# Designing a minibinder for PTS sugar transporter subunit IIA

The target is PTS sugar transporter subunit IIA from a Planctomycetota bacterium.

Target sequence: MNKSLIERAVVLPALLAEQKREAFAEVLDALLAAGAISPKTRKQALTQMLAREELGSTGLGNGVAVPHVKEADVEEVVLALAVSQAGLAFDAIDGRPVHTMFVVLGQKGAAPEEHLQVLRWVSELARNPDFRRFARSAGSADKLRELLLEMTTPHGR

Starting binder sequence: MSFGNAFYEELYELDEVKEGFEKVLTDLLDPNNPDYPKDPKERYEFLKRMKKQAKKALKKLKNPKVKDVIKKIIKEIEKQLKEVEEELGQ

Co-folded model of the target and the binder:
Amino acid sequence: MNKSLIERAVVLPALLAEQKREAFAEVLDALLAAGAISPKTRKQALTQMLAREELGSTGLGNGVAVPHVKEADVEEVVLALAVSQAGLAFDAIDGRPVHTMFVVLGQKGAAPEEHLQVLRWVSELARNPDFRRFARSAGSADKLRELLLEMTTPHGR
Amino acid sequence: MSFGNAFYEELYELDEVKEGFEKVLTDLLDPNNPDYPKDPKERYEFLKRMKKQAKKALKKLKNPKVKDVIKKIIKEIEKQLKEVEEELGQ
């Protein structure tokens, strides 16, 4: 399960956006282009992500954030990993800009445990200083994906 | 209802991640964390910013167990601020 999610993940090694809203749109555009979401879902998800952030920042500190939607119109959990070289203002707990962003779209009607497992996992990666450093220096989608795969423990057995 | 819900409250509700949430926050204040500022002037500014953000988060939080964790983090920040102020005043 975790390995399949990582293999399907969309990775963006160098966001062009310099603001949070535009960064969300850029990631959702990449998800749309990859066929991970529909045009209807892309429109809905932007609104849902912004509304979620208004409830309280998903910036964990150490330059990592996890913008997410619990109940998106997707056929399975969607993950994107995006890197901002410039940094994004996120109102994070440590007051630092965000350079590494995990976008998680949870499937509407799915068991809550699925997207919560992804959030737990991302939190563990966020604590890893090697992951934080290597993600920012990856420089290409292939290297960023390789990093993500290497940092992921195999599913259950 | 989900108004004022912080991401930390979502993580804290998982039995398996309660410890992980506290560890995320304490890692931010661990001098062995490579992103922890080694320069005293940078550390002072970092700790002041984090205290401000932690107090802001405390006002929005609803879960008393999460609020207690943030209060403990604020106390640790205040301890480290005192230490760095002594370092800069010498």
């Amino acid at each position: 399960m975790n390995k399949s999610l990582i293999e399907r993940a969309v990775v963006l090694p160098a966001l062009l956006a310099e603001q949070k809203r535009e960064a969300f749109a850029e990631v959702l555009d990449a998800l749309l282009a990859a066929g991970a979401i529909s045009p209807k879902t892309r429109k809905q998800a932007l609104t849902q992500m912004l509304a979620r952030e208004e409830l309280g920042s998903t910036g964990l500190g150490n330059g990592v954030a996890v913008p997410h939607v619990k109940e998106a119109d997707v056929e399975e959990v969607v993950l994107a990993l995006a890197v901002s070289q410039a940094g994004l203002a996120f109102d994070a707990i440590d007051g630092r800009p965000v350079h590494t962003m995990f976008v998680v779209l949870g499937q509407k009607g799915a068991a809550p445990e699925e997207h919560l497992q992804v959030l737990r996992w991302v939190s563990e990666l966020a604590r890893n200083p090697d992951f934080r450093r290597f993600a920012r220096s990856a420089g290409s989608a292939d290297k960023l994906r390789e990093l993500l795969l290497e940092m992921t423990t195999p599913h259950g057995r | 209802m989900s108004f004022g819900n912080a991401f930390y409250e979502e993580l804290y509700e998982l039995d398996e991640v309660k410890e992980g949430f506290e560890k995320v926050l304490t890692d931010l204040l661990d001098p062995n964390n490579p992103d922890y500022p080694k320069d005293p002037k940078e550390r002072y500014e970092f700790l002041k910013r984090m205290k401000k953000q932690a107090k802001k988060a405390l006002k929005k939080l609803k879960n008393p167990k999460v609020k207690d964790v943030i209060k403990k983090i604020i106390k640790e920040i205040e301890k480290q601020l005192k230490e760095v102020e002594e370092e800069l005043g010498q």

All structures and effects on binding described here are computed, and none has been tested by experiment.

## Binder helix 2 and the loops near the target

Grafting D35->G and K60->R onto the starting design leaves its predicted grip about unchanged, and neither edit is kept. Binder loop residue D35 forms a salt bridge with target R132 and a backbone hydrogen bond to R96, whereas glycine only grazes R96. Position 60, in helix 3, stays marginal. The binder also repositions, and new hydrogen bonds from its N terminus may offset the losses.

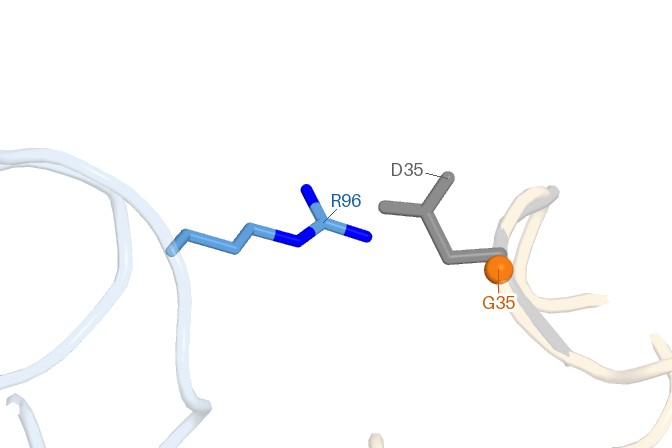
D35->G near target R96, with the old binder overlaid on the new pose and the old side chain in gray, the new one in orange and target residues in blue. Only one of the repeated predictions is pictured each time, with dashes for its possible hydrogen bonds; the text follows the consensus of the predictions, so the two can differ.

Per the model, L28->G probably lowers affinity, so the starting design remains the running best. In helix 2, binder L28 rests against target G61, N62 and D94. Glycine gives up these contacts and merely brushes R96, suggesting that the space between the two target loops needs filling.

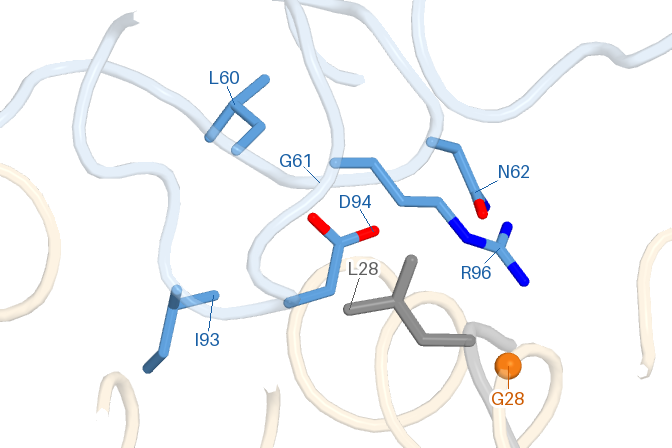
L28->G with target L60, G61, N62, I93, D94 and R96.

With N5->V introduced, predicted affinity falls, and the edit is dropped. This residue in the binder's N-terminal loop skims target L55 as asparagine and I93 as valine. Such faint contacts do not explain the decline.

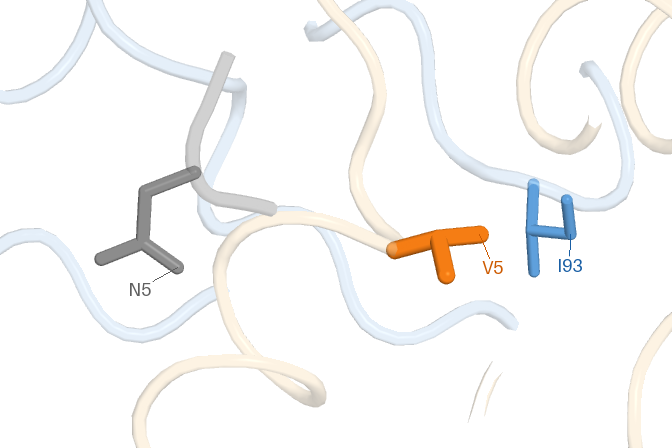
N5->V near target I93, with the old binder overlaid on the new pose.

As a result of M1->Q and L28->I, affinity is gained in the model, and this mutant becomes the running best. Neither residue at binder position 1 touches the target consistently. I28 keeps target G61 and D94 but leaves N62, while binder F7 adds target S57. The branched side chain may fit better between the loops, though neither edit is tested alone.

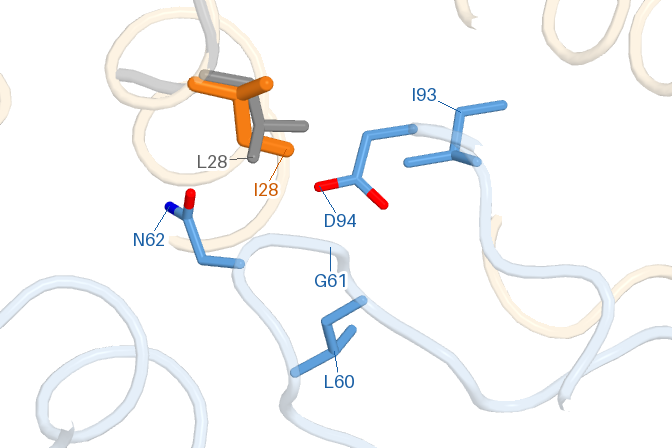
L28->I with target L60, G61, N62, I93 and D94.

Grafting V24->F and D27->Y, both in helix 2, onto the running best loosens its predicted grip, and both are discarded. Binder V24 lies against target S123 and R127; phenylalanine leaves S123 and reaches L60, G61 and N62. Y27 meets target P129 but forfeits the salt bridge from D27 to R127. That lost charge pair, or added bulk disturbing helix 1 contacts, could be responsible.

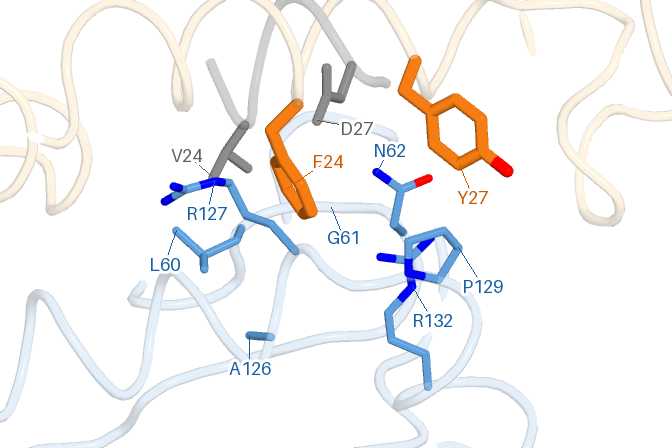
V24->F and D27->Y with target L60, G61, N62, R127 and P129.

## The target loops around L60 and I93

Per the model, F7->L with Y8->F probably does little to affinity, and the running best stands. In helix 1, binder F7 spans target R52, S57, T58, L60, V66 and H68, of which leucine retains T58, L60 and V66. F8 still leans on target I93 but lacks the tyrosine's hydrogen bond to the G59 backbone. Neither that bond nor the ring at position 7 appears essential.

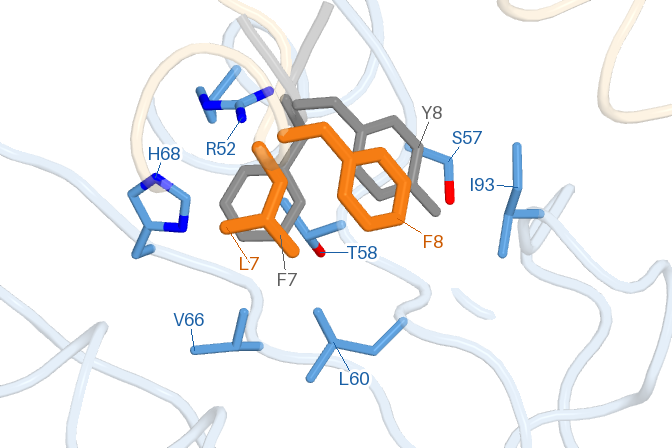
F7->L and Y8->F with target R52, S57, T58, L60, V66, H68 and I93.

With F7->W introduced, predicted affinity holds roughly steady, and the edit is set aside. Tryptophan contacts only target T58 and L60, which leucine also covers, so these may be the partners that matter. Binder E10 loses its salt bridge to target K70, while binder Q53 gains a hydrogen bond to the backbone of target D91.

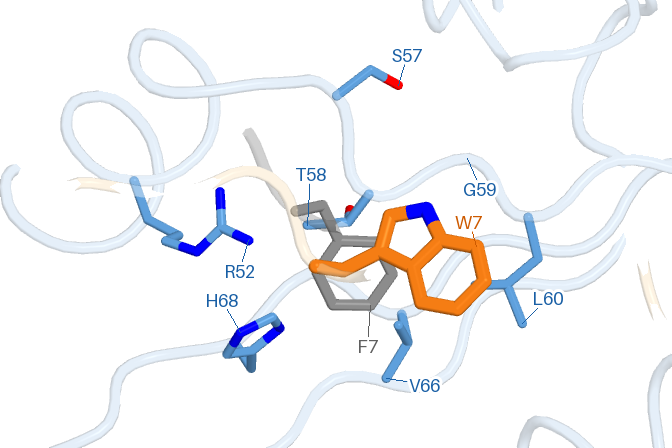
F7->W with target R52, S57, T58, G59, L60, V66 and H68.

As a result of Q53->D, much of the predicted affinity is lost, and the running best is retained. Binder Q53, in helix 3, hydrogen-bonds to target D91 and lies against I93. The model cannot place the mutant reliably. A plausible cause is that aspartate is shorter, cannot donate the hydrogen bond and brings a negative charge toward D91.

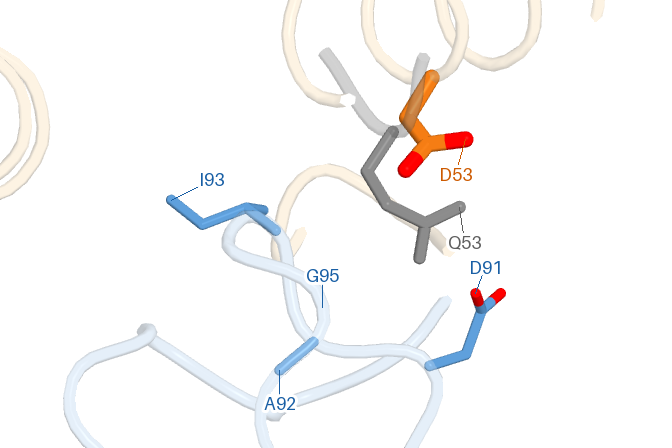
Q53->D with target D91, A92, I93 and G95.

Grafting F7->W and G20->I onto the running best improves its predicted grip, and both edits are carried forward. W7 again covers target T58 and L60. In helix 2, binder G20 scarcely reaches target R127, whereas isoleucine settles against S123 and E124. Binder E16 and N33 also gain hydrogen bonds to target Q117 and N62, respectively. Since F7->W alone is about neutral, the gain probably comes from filling the gap at position 20.

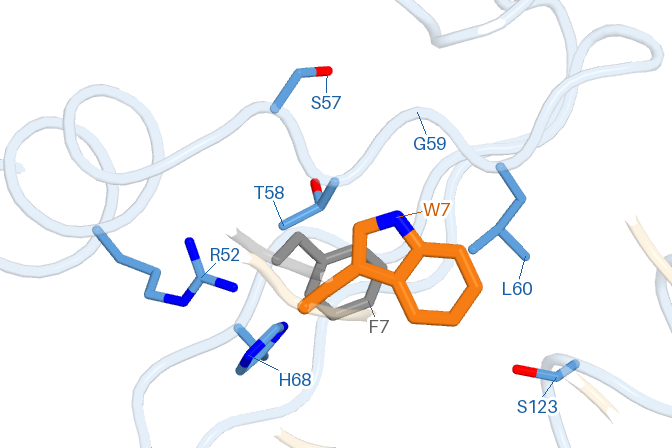
F7->W with target R52, S57, T58, G59, L60, H68 and S123.

Per the model, M50->V probably lowers affinity sharply, and it is not adopted. Both side chains at this helix 3 position touch target D94. Binder R49 now approaches the like charge of target R96, and binder E16 loses its bond to target Q117. Valine is short and less suited to helices, which may contribute, but the contacts only partly explain so large a drop.

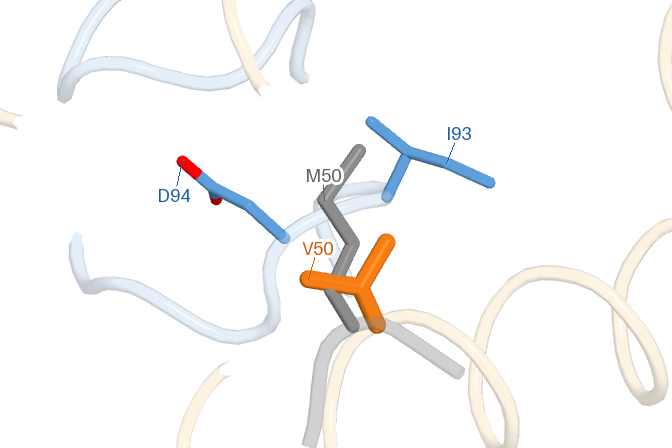
M50->V with target I93 and D94.

## Binder helix 1 at the interface

With L11->D introduced, predicted affinity falls, so leucine stays. Binder L11 makes a hydrophobic contact with target L119, while aspartate finds no lasting partner. Nearby, binder W7 loses target T58 and binder E10 loses target K70. A charge seems poorly suited to this nonpolar spot in the existing pose.

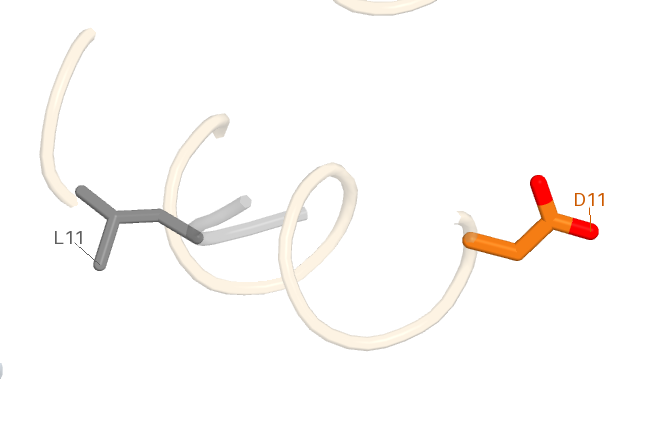
L11->D, with the old binder overlaid on the new pose and no target residue near enough to draw.

As a result of L11->D together with A57->S, predicted affinity is neither clearly gained nor lost, and the running best is unchanged. Binder position 57, in helix 3, gives up a faint touch on target I93. The binder adopts a different pose, in which D11 forms a salt bridge with target K70 and contacts L116, and W7 moves from target T58 and L60 to L116 and L119. This rearrangement may compensate for the missing leucine, although the contacts do not show how serine would promote it.

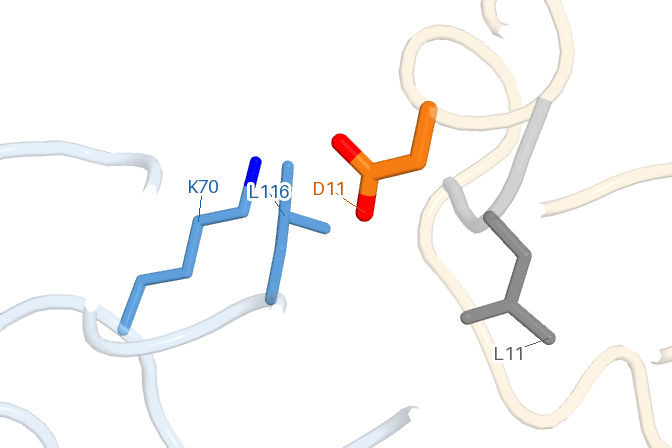
L11->D with target K70 and L116, with the old binder overlaid on the new pose.

Grafting W7->Q and Y36->Q onto the running best greatly loosens its predicted grip, and the pair is dropped. Binder Q7 no longer holds target T58 and L60, and loop residue Q36 loses the tyrosine's slight contact with target R96. Removing the hydrophobic cover from L60 is the likelier cause, though Y36 could also support the binder's fold.

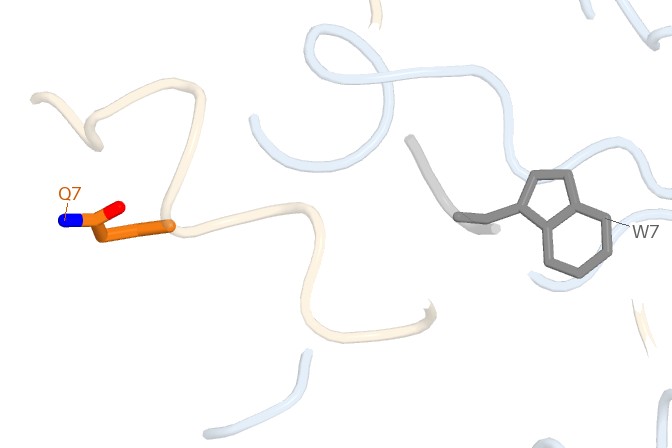
W7->Q, with the old binder overlaid on the new pose and no target residue near enough to draw.

## Binder helix 3 and the surrounding contacts

Per the model, L14->R with M50->Q probably lowers affinity a great deal, and neither is kept. Binder L14, in the loop after helix 1, sits against target L116, and M50 against target D94. No dependable placement emerges for the mutant. Both edits replace a nonpolar contact residue with a polar one, so either could be responsible.

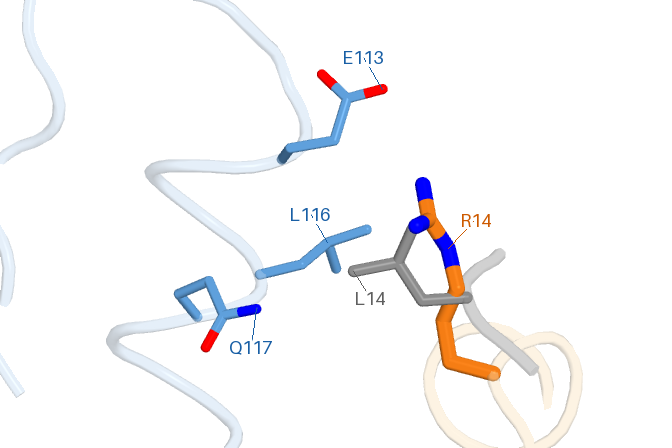
L14->R with target E113, L116 and Q117.

With W7->V and F46->Y introduced, predicted affinity falls steeply, and the running best stays. Valine detaches from target T58 and L60, perhaps because it lacks the reach of leucine or an aromatic ring. In helix 3, Y46 keeps the phenylalanine's contacts with target D94 and R96, but binder Q53 loses its hydrogen bonds to target D91 and A92. The effects of the two edits cannot be separated.

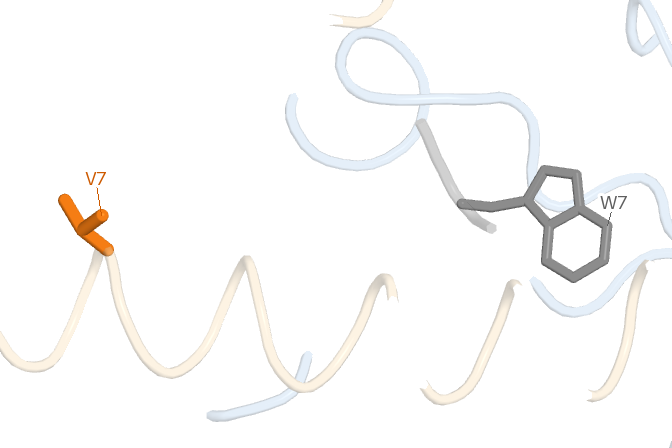
W7->V, with the old binder overlaid on the new pose and no target residue near enough to draw.

As a result of P34->A and F46->L, a large share of predicted affinity is lost, and both are discarded. Binder loop residue P34 rests on target P129, a contact alanine does not sustain. L46 keeps target D94 but leaves R96, and binder N33 loses its hydrogen bonds to target N62 and R132. A more flexible loop and the loss of a ring beside arginine may both contribute.

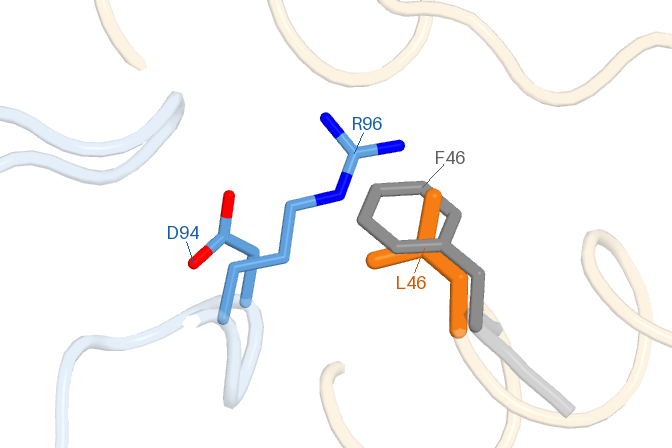
F46->L with target D94 and R96.

Grafting M50->F onto the running best improves its predicted grip, and the edit is kept. Phenylalanine preserves the contact with target D94 and adds I93, while binder K60 gains a hydrogen bond to the backbone of target E54. Together with the valine and glutamine mutants, this suggests that position 50 benefits from a large nonpolar side chain.

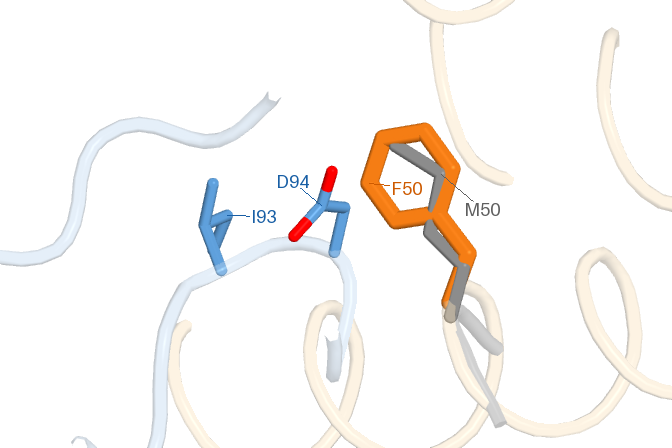
M50->F with target I93 and D94.

## What the predictions favor

The best design overall carries M1->Q, F7->W, G20->I, L28->I and M50->F. It is predicted to bind far better than the starting design, and its interface is modeled with confidence.

Final binder sequence: QSFGNAWYEELYELDEVKEIFEKVLTDILDPNNPDYPKDPKERYEFLKRFKKQAKKALKKLKNPKVKDVIKKIIKEIEKQLKEVEEELGQ

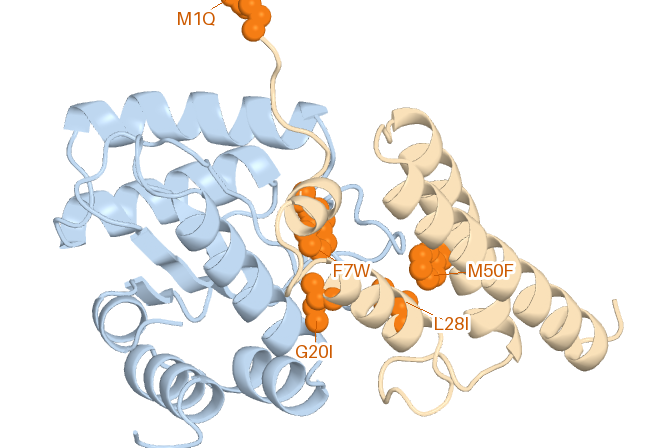
The final complex, with the target in pale blue, the binder in pale orange and side chains that differ from the start as orange spheres.

The predictions favor nonpolar bulk against the target's I93–R96 loop, supplied by binder I28, F46 and F50. They also favor isoleucine at binder position 20 against target S123 and E124, and a long hydrophobic side chain at position 7 over target T58 and L60, where phenylalanine, leucine and tryptophan fare similarly. Binder L11, L14 and P34 cover target L119, L116 and P129, respectively.

Among polar contacts, the clearest preference is for glutamine over aspartate at binder position 53, facing target D91. The best design also pairs binder E10 with target R52 and K70, binder D27 with target R127, and binder K56 with target D91, although none of these is tested alone. The bridge from binder D35 to target R132 appears more dispensable.

The predictions argue against acid at binder position 53, glycine at 28, valine at 5 or 50, and aspartate at 11 unless the pose changes to accommodate it. Paired edits also suggest avoiding short or polar residues at position 7, polar ones at 14 and 50, bulky rings at 24 and 27, and removal of P34 or the ring of F46.